# Substitutions in a nanobody against GldC

The target is gliding motility protein GldC from Sphingobacteriales bacterium UPWRP_1.

Target sequence: MSQQQPENISRVSEITFSVGLNDSNIPVLLQWDADDHPVKGKKTCKSVLIALWDGDTKNTLRIDLWTKDMEVNEMNHFFFQTLITMSDTFERATGNAELSQKMRMFAQQFAQELKLKPPSGGK

Starting nanobody, numbered sequentially: EVQLVESGGGVVQPGGSLRLSCAASGSISGLILMAWYRQAPGKQRELVALITGRGSTGSADSVKGRFTISRVNAKDTVYLQMNSLRPEDTALYYCYMLKIEGGKFVEYWGQGTLVTVSS

Structure prediction before any mutation:
């Protein structure tokens, strides 16, 4: 539903996600496609985090999915990179460089505490 | 493989300045971030400042406003400009790099450069 005087829409661009479920309704395949993405066709991923700001309720709705074969170590790396990229988005959107800097420092500490580095000889 | 070489450490009086450099040899394809860590005698290694592949930065509260991390895109070199140095900044400073190689996260550490702040 339009909130006020919405500007005329000149075109629509769709982003789609397909979730392949097994007999136990557990995701085993995640695919996505986007009309504006330069690579055409469905692309496969192992995890999707979607955050939706509902302007009417002032609440964030989330859709979080990952496939059965997503490993804990992969999830840890995914969250680390997500924290870094969210800090960049926050800075671009709000101009709050100070909090964005703190978010990036936390992200690196998060990565170190999870021991994301591969073994390099038992250290 | 990447090697990180630090330079610019030394002895300086309180209130002085130093600029640390970290030169990366080898490919930086897949770079996620570079950082400076430090370790004072008897303390754990701590993150001082970082810069991401896109150029976003962060620094620890203890050095905020005094230390500035920067990167020269064409040189694969990271700098730490340290101003208003205090005795508490005395430490071995390490360059750090995090990148993706062959689909895996890989970390590289330099050997460290010593900074001593004393009268």
């Amino acid at each position: 539903m339009s909130q006020q005087q919405p500007e005329n829409i000149s075109r629509v661009s769709e982003i789609t996600f397909s979730v392949g479920l097994n007999d136990s309704n557990i995701p085993v395949l995640l695919q996505w496609d986007a009309d504006d993405h330069p690579v055409k066709g469905k692309k496969t991923c192992k995890s999707v985090l979607i955050a939706l700001w509902d302007g009417d309720t002032k609440n964030t709705l989330r859709i979080d999915l990952w496939t059965k074969d997503m490993e804990v170590n992969e999830m840890n790396h995914f969250f680390f990179q997500t924290l870094i990229t969210m800090s960049d988005t926050f800075e671009r959107a709000t101009g709050n460089a100070e909090l964005s800097q703190k978010m990036r420092m936390f992200a690196q500490q998060f990565a170190q505490e999870l021991k994301l580095k591969p073994p390099s000889g038992g250290k | 493989e990447v090697q990180l070489v630090e330079s610019g450490g030394g002895v300086v009086q309180p209130g002085g300045s130093l600029r640390l450099s970290c030169a990366a040899s080898g490919s930086i394809s897949g770079l996620i971030l570079m950082a400076w860590y430090r370790q004072a005698p008897g303390k754990q290694r701590e993150l001082v400042a970082l810069i991401t592949g896109r150029g976003s930065t962060g620094s620890a509260d203890s050095v905020k406003g005094r230390f500035t991390i920067s990167r020269v895109n064409a040189k694969d070199t990271v700098y730490l400009q340290m101003n208003s140095l205090r005795p508490e900044d005395t430490a071995l400073y390490y360059c750090y790099m995090l990148k993706i190689e062959g689909g895996k996260f890989v970390e590289y550490w330099g050997q460290g450069t010593l900074v001593t702040v004393s009268s």

Every structure and outcome here is a computer prediction, not a laboratory measurement.

## Trial 1: L50->W/S56->Y/E107->D

Q: My colleague thinks L50->W/S56->Y/E107->D weakens binding relative to the starting baseline. Does it?

A: Yes, weaker binding is predicted. Originally, binder L50 rests against target R104, M105 and Q108, while binder S56 and E107 hydrogen-bond to target D88 and Q112, respectively. Two bulky aromatics may crowd the nanobody's CDR2 loop, but the variant cannot be placed reliably.

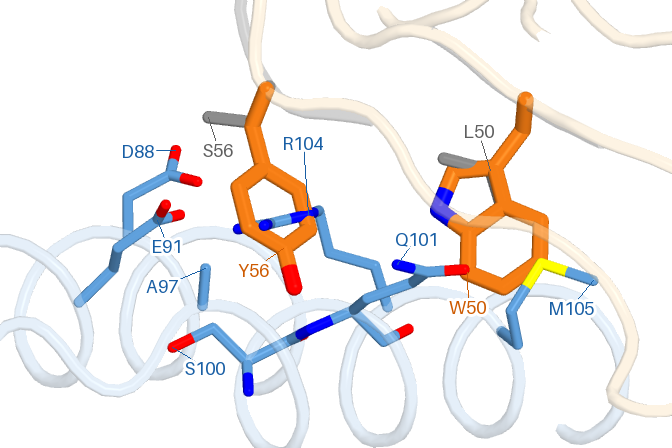
L50->W/S56->Y overlaid on the baseline pose, with old side chains gray, new ones orange, and target residues, including D88, R104 and M105, blue. These views use one predicted model apiece and draw its polar contacts as dashes; the text goes by what most predictions agree on, which may be fewer bonds.

## Trial 2: G58->F/S59->M/F105->Q

Q: Is G58->F/S59->M/F105->Q worth making?

A: Probably not; binding is predicted to fall. Binder S59 hydrogen-bonds to target Q101, and binder F105 nestles among target H77, F80, Q81 and L116. Losing that hydroxyl and ring could hurt both patches, though the new arrangement is uncertain.

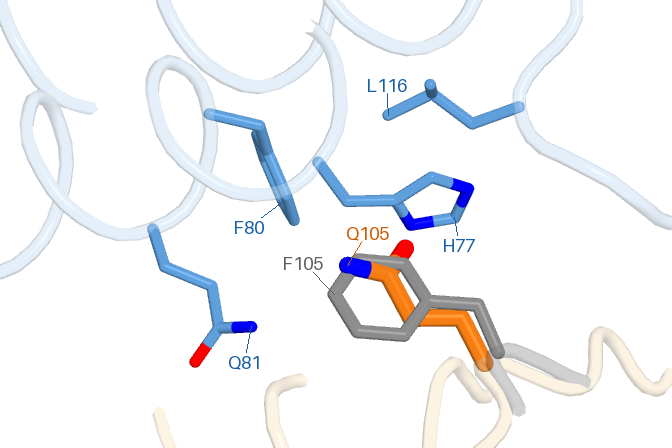
F105->Q overlaid on the baseline pose beside target H77, F80, Q81 and L116.

## Trial 3: T52->N/F105->W

Q: How does T52->N/F105->W alter the interaction?

A: The predicted interaction is enhanced, making this the baseline. Binder T52 only grazed the target, whereas N52 hydrogen-bonds to target E91 and leans on R104. In CDR3, tryptophan offers a broader ring and an NH donor, hydrogen-bonding to target Q81 and covering I84 and T85. The whole pose shifts too, so neither substitution earns sole credit.

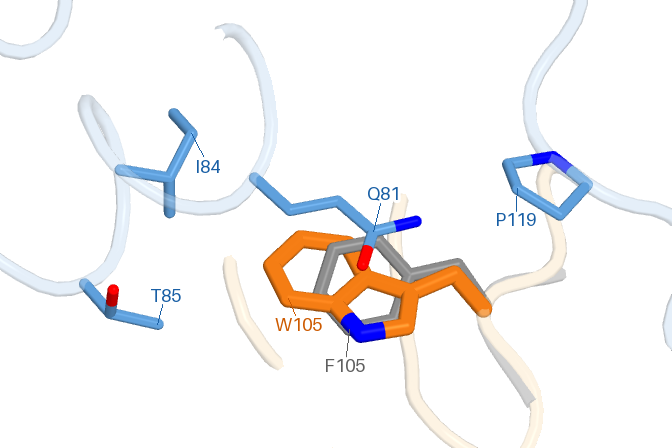
F105->W near target Q81, I84 and T85, with the old binder overlaid on the new pose.

## Trial 4: L50->Q/T57->R/K104->S

Q: Does L50->Q/T57->R/K104->S tighten or loosen the modelled complex?

A: It loosens the modelled complex greatly. Binder T57 and K104 had little contact to lose, but L50 lay against target R104 and M105. Polar glutamine may suit that methionine poorly, although no dependable pose emerges.

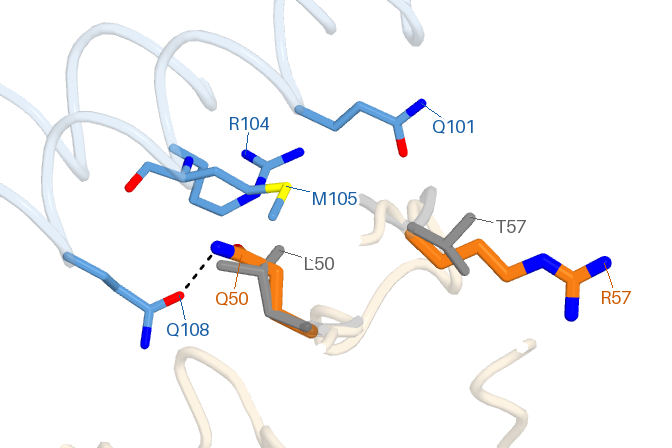
L50->Q/T57->R near target Q101, R104 and M105.

## Trial 5: L33->F/S56->G/G58->R

Q: Does L33->F/S56->G/G58->R bind more poorly than the baseline, as my colleague suspects?

A: Yes, far more poorly in the prediction. Glycine removes the hydroxyl that binder S56 offered target E91. Phenylalanine might crowd target Q108, and arginine Q101 and M105, but their placement is unresolved.

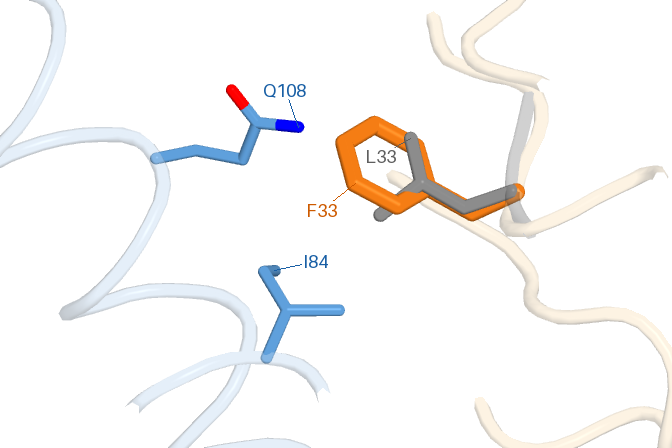
L33->F overlaid on the baseline pose beside target I84 and Q108.

## Trial 6: T57->V/S59->D/W105->L

Q: Would T57->V/S59->D/W105->L be worthwhile?

A: Probably not; predicted binding drops sharply. Leucine cannot reproduce binder W105's hydrogen bond to target Q81, and aspartate could put a charge near nonpolar target M105. Without a trustworthy pose, both explanations are tentative.

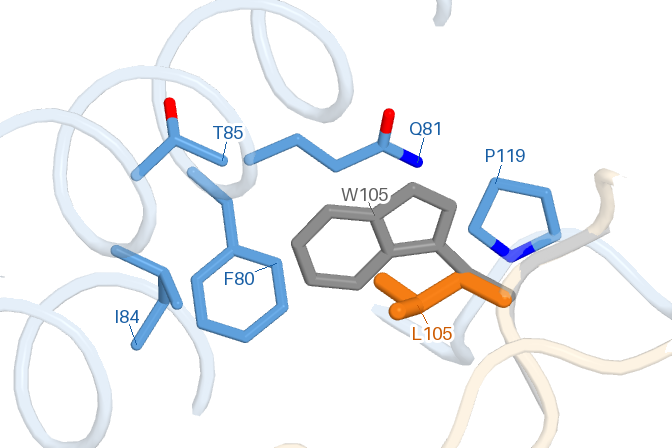
W105->L overlaid on the baseline pose beside target Q81, I84 and T85.

## Trial 7: L50->K/G58->E/S59->D

Q: What does L50->K/G58->E/S59->D do to the interaction?

A: The computed interaction is greatly diminished. All three binder positions border target M105 in the baseline. Burying charges around methionine is plausibly costly, though the variant's geometry is uncertain.

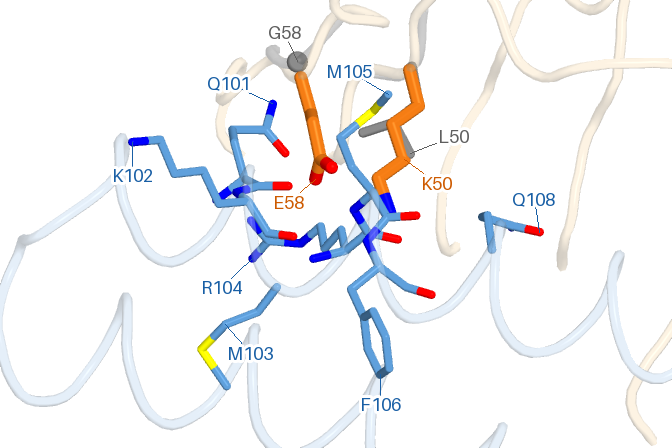
L50->K/G58->E overlaid on the baseline pose beside target Q101, R104 and M105.

## Trial 8: R54->S/T57->P/W105->F

Q: Is the complex tighter or looser with R54->S/T57->P/W105->F?

A: It is predicted to be much looser. Binder R54 and T57 only brushed the target, but proline may distort CDR2, and phenylalanine lacks tryptophan's donor for target Q81. No reliable structure distinguishes these possibilities.

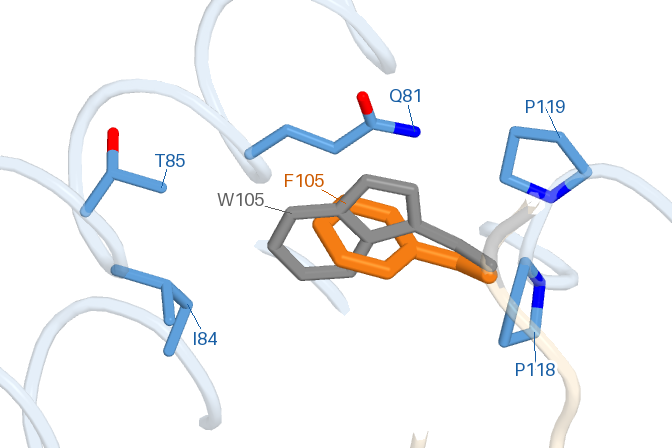
W105->F overlaid on the baseline pose beside target Q81, I84 and T85.

## Trial 9: G58->S/L98->M/W105->I

Q: My colleague expects poorer binding from G58->S/L98->M/W105->I. Do you agree?

A: Yes, a large loss is predicted. Binder L98 meets target F80, beside the stretch of helix under binder W105. Changing both may undo this patch, though the variant has no convincing placement and serine's effect cannot be separated.

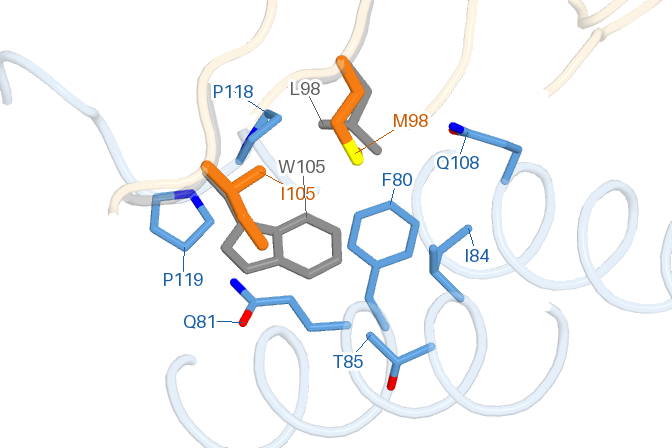
L98->M/W105->I overlaid on the baseline pose beside target F80, Q81 and I84.

## Trial 10: S56->T/G58->A/E107->D

Q: I'm considering S56->T/G58->A/E107->D. Worth it?

A: Probably not; binding is expected to decline. Binder T56 keeps serine's hydrogen bonds and reaches target A97. Binder A58 settles against target Q101 and M105, and binder D107 against target P118. These added contacts leave the decline unexplained.

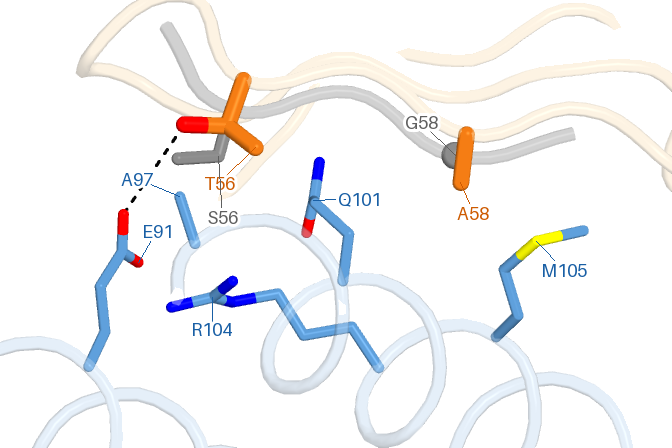
S56->T/G58->A near target E91, A97, Q101 and M105.

## Trial 11: L33->N/G58->S/E107->W

Q: How does L33->N/G58->S/E107->W affect the interaction?

A: The modelled interaction strengthens, and this becomes the baseline. Binder E107 had no steady partner, whereas W107 lies against target H77 and L116 through P119, whose leucine and prolines suit an aromatic face. Binder N33 trades leucine's packing on target Q108 for a hydrogen bond to R104, and binder S58 fits against target Q101 and M105. Any of the three may contribute.

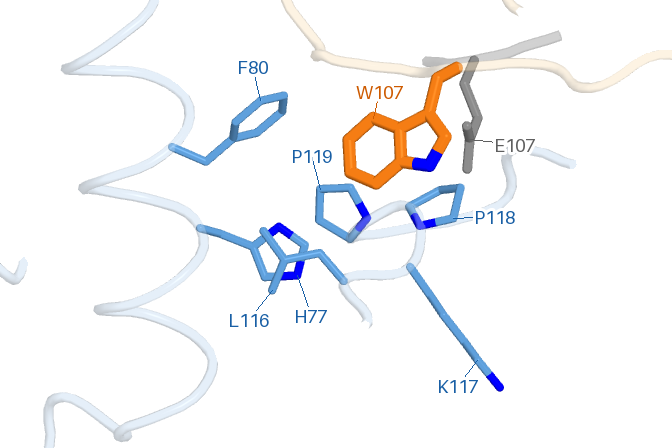
E107->W near target H77, F80 and L116 through P119.

## Trial 12: R54->Y/Y108->F

Q: Does R54->Y/Y108->F tighten or loosen the complex?

A: It loosens the predicted complex. In this baseline, binder R54 forms salt bridges with target D88 and E91, despite the nearby positive R104. Binder Y54 finds no lasting partner, a loss that probably outweighs binder F108's new contact with target G122.

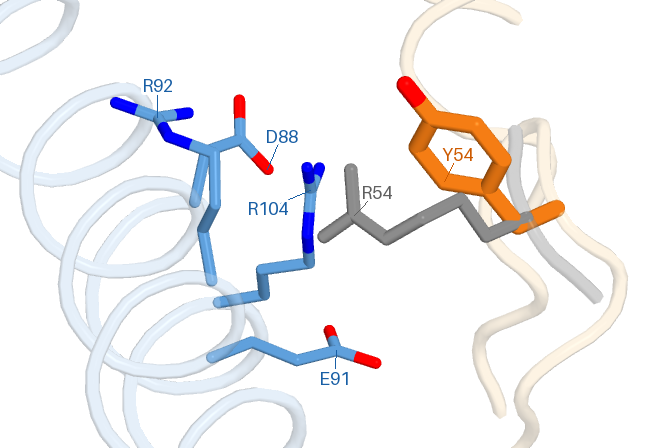
R54->Y near target D88, E91, R92 and R104.

## Trial 13: L31->V/K104->Q/V106->T

Q: Is my colleague correct that L31->V/K104->Q/V106->T weakens binding?

A: No, stronger binding is predicted, and all three join the baseline. Threonine resembles valine but adds a hydroxyl, and binder T106 now hydrogen-bonds to the backbone of target G122. Binder Y108 does likewise with target G121. These bonds may explain the gain, since binder V31 and Q104 hardly engage the target.

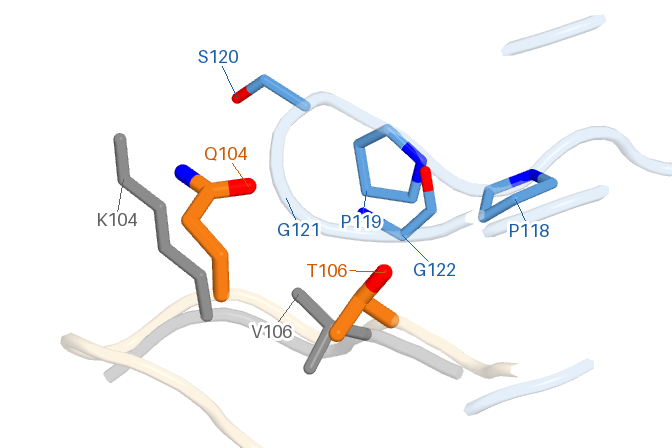
K104->Q/V106->T near target P118 through G122.

## Trial 14: N33->I/N52->K/W105->Y

Q: Is N33->I/N52->K/W105->Y worth a try?

A: Probably not; computed binding falls steeply. Hydrogen bonds vanish at all three positions: binder 33 to target R104, binder 52 to target E91 and Q101, and binder 105 to target Q81. Binder K52 gains a salt bridge with target D88 but sits near positive R104, while tyrosine loses the packing on target I84 and T85.

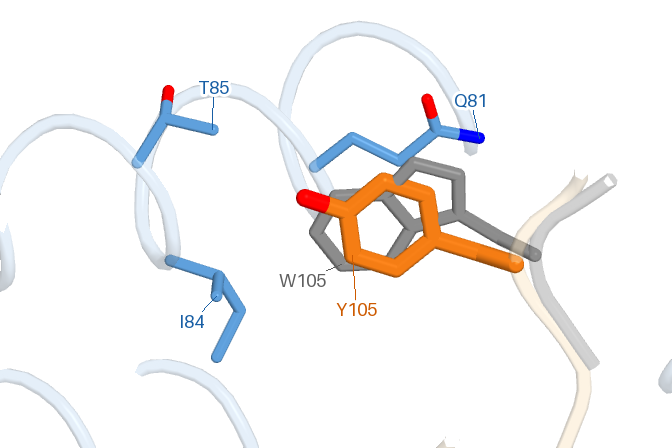
W105->Y near target Q81, I84 and T85.

## Trial 15: N33->W/I51->E/S58->R

Q: How does the interaction respond to N33->W/I51->E/S58->R?

A: It is predicted to weaken greatly. Compact binder N33 and S58 fit against the target's Q101–M105 stretch, where larger replacements may clash. A charge at binder 51 might also disturb the fold, but the pose is too uncertain to tell.

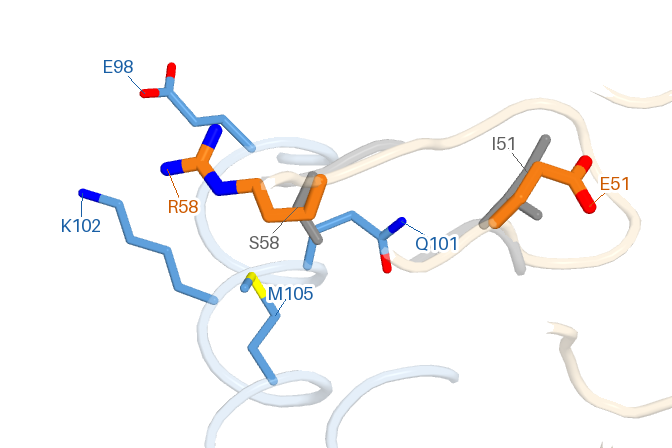
I51->E/S58->R near target E98, Q101, K102 and M105.

## Trial 16: N52->S/W105->F/T106->V

Q: Will N52->S/W105->F/T106->V tighten or loosen the complex?

A: The computed complex loosens. Binder S52 seems too short to bond with target E91 and Q101. Binder F105 and V106 lack the polar groups that engaged target Q81 and G122. Binder R54 also loses its salt bridge to target E91.

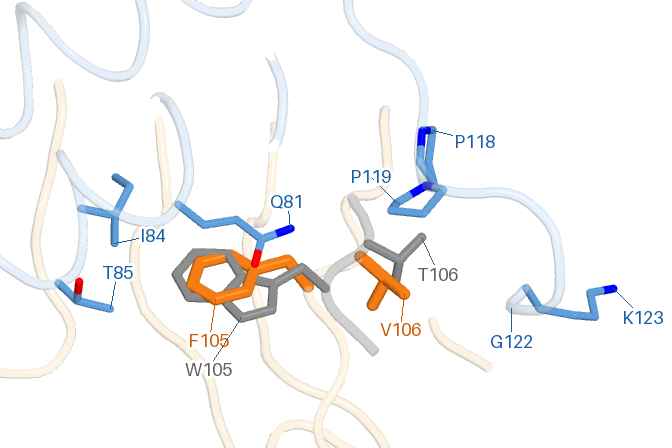
W105->F/T106->V near target Q81, I84 and G122.

## The resulting design

The best design comes from trial 13 and is predicted to bind far better than the start, with a confidently modelled interface. It carries L31->V/L33->N/T52->N/G58->S/K104->Q/F105->W/V106->T/E107->W.

Final sequence: EVQLVESGGGVVQPGGSLRLSCAASGSISGVINMAWYRQAPGKQRELVALINGRGSTSSADSVKGRFTISRVNAKDTVYLQMNSLRPEDTALYYCYMLKIEGGQWTWYWGQGTLVTVSS

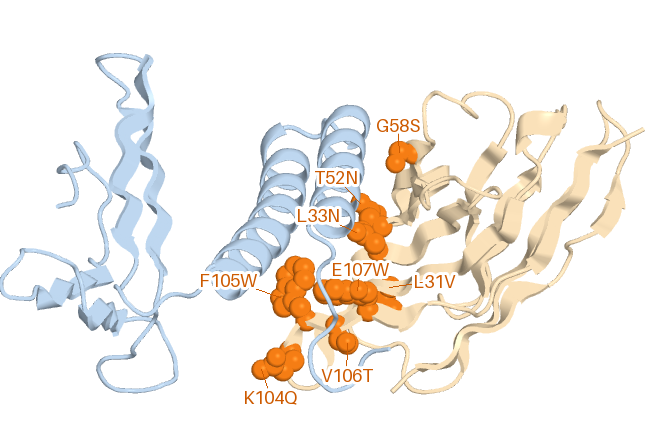
The final complex, with the target pale blue, the binder pale orange and substituted side chains as orange spheres.

## What GldC wants from a binder

Substitutions always came in groups, so individual preferences are inferred.

In CDR3, the predictions favor two tryptophans: binder W105 against target Q81, I84 and T85, and binder W107 against target H77, F80 and L116 through P118. Binder L98 adds nonpolar packing, while T106 and Y108 hydrogen-bond to the backbone of the target's tail.

Around target E91, Q101, R104 and M105, they favor compact polar side chains at binder 33, 52, 56 and 58, leucine at 50, and a salt-bridging arginine at 54. Binder Y37 and Y96 add hydrogen bonds to target Q108.

The predictions discourage replacing binder W105, putting bulky rings at binder 33 or 50, and crowding target M105 with large or charged groups. Extra contacts alone do not guarantee better predicted binding.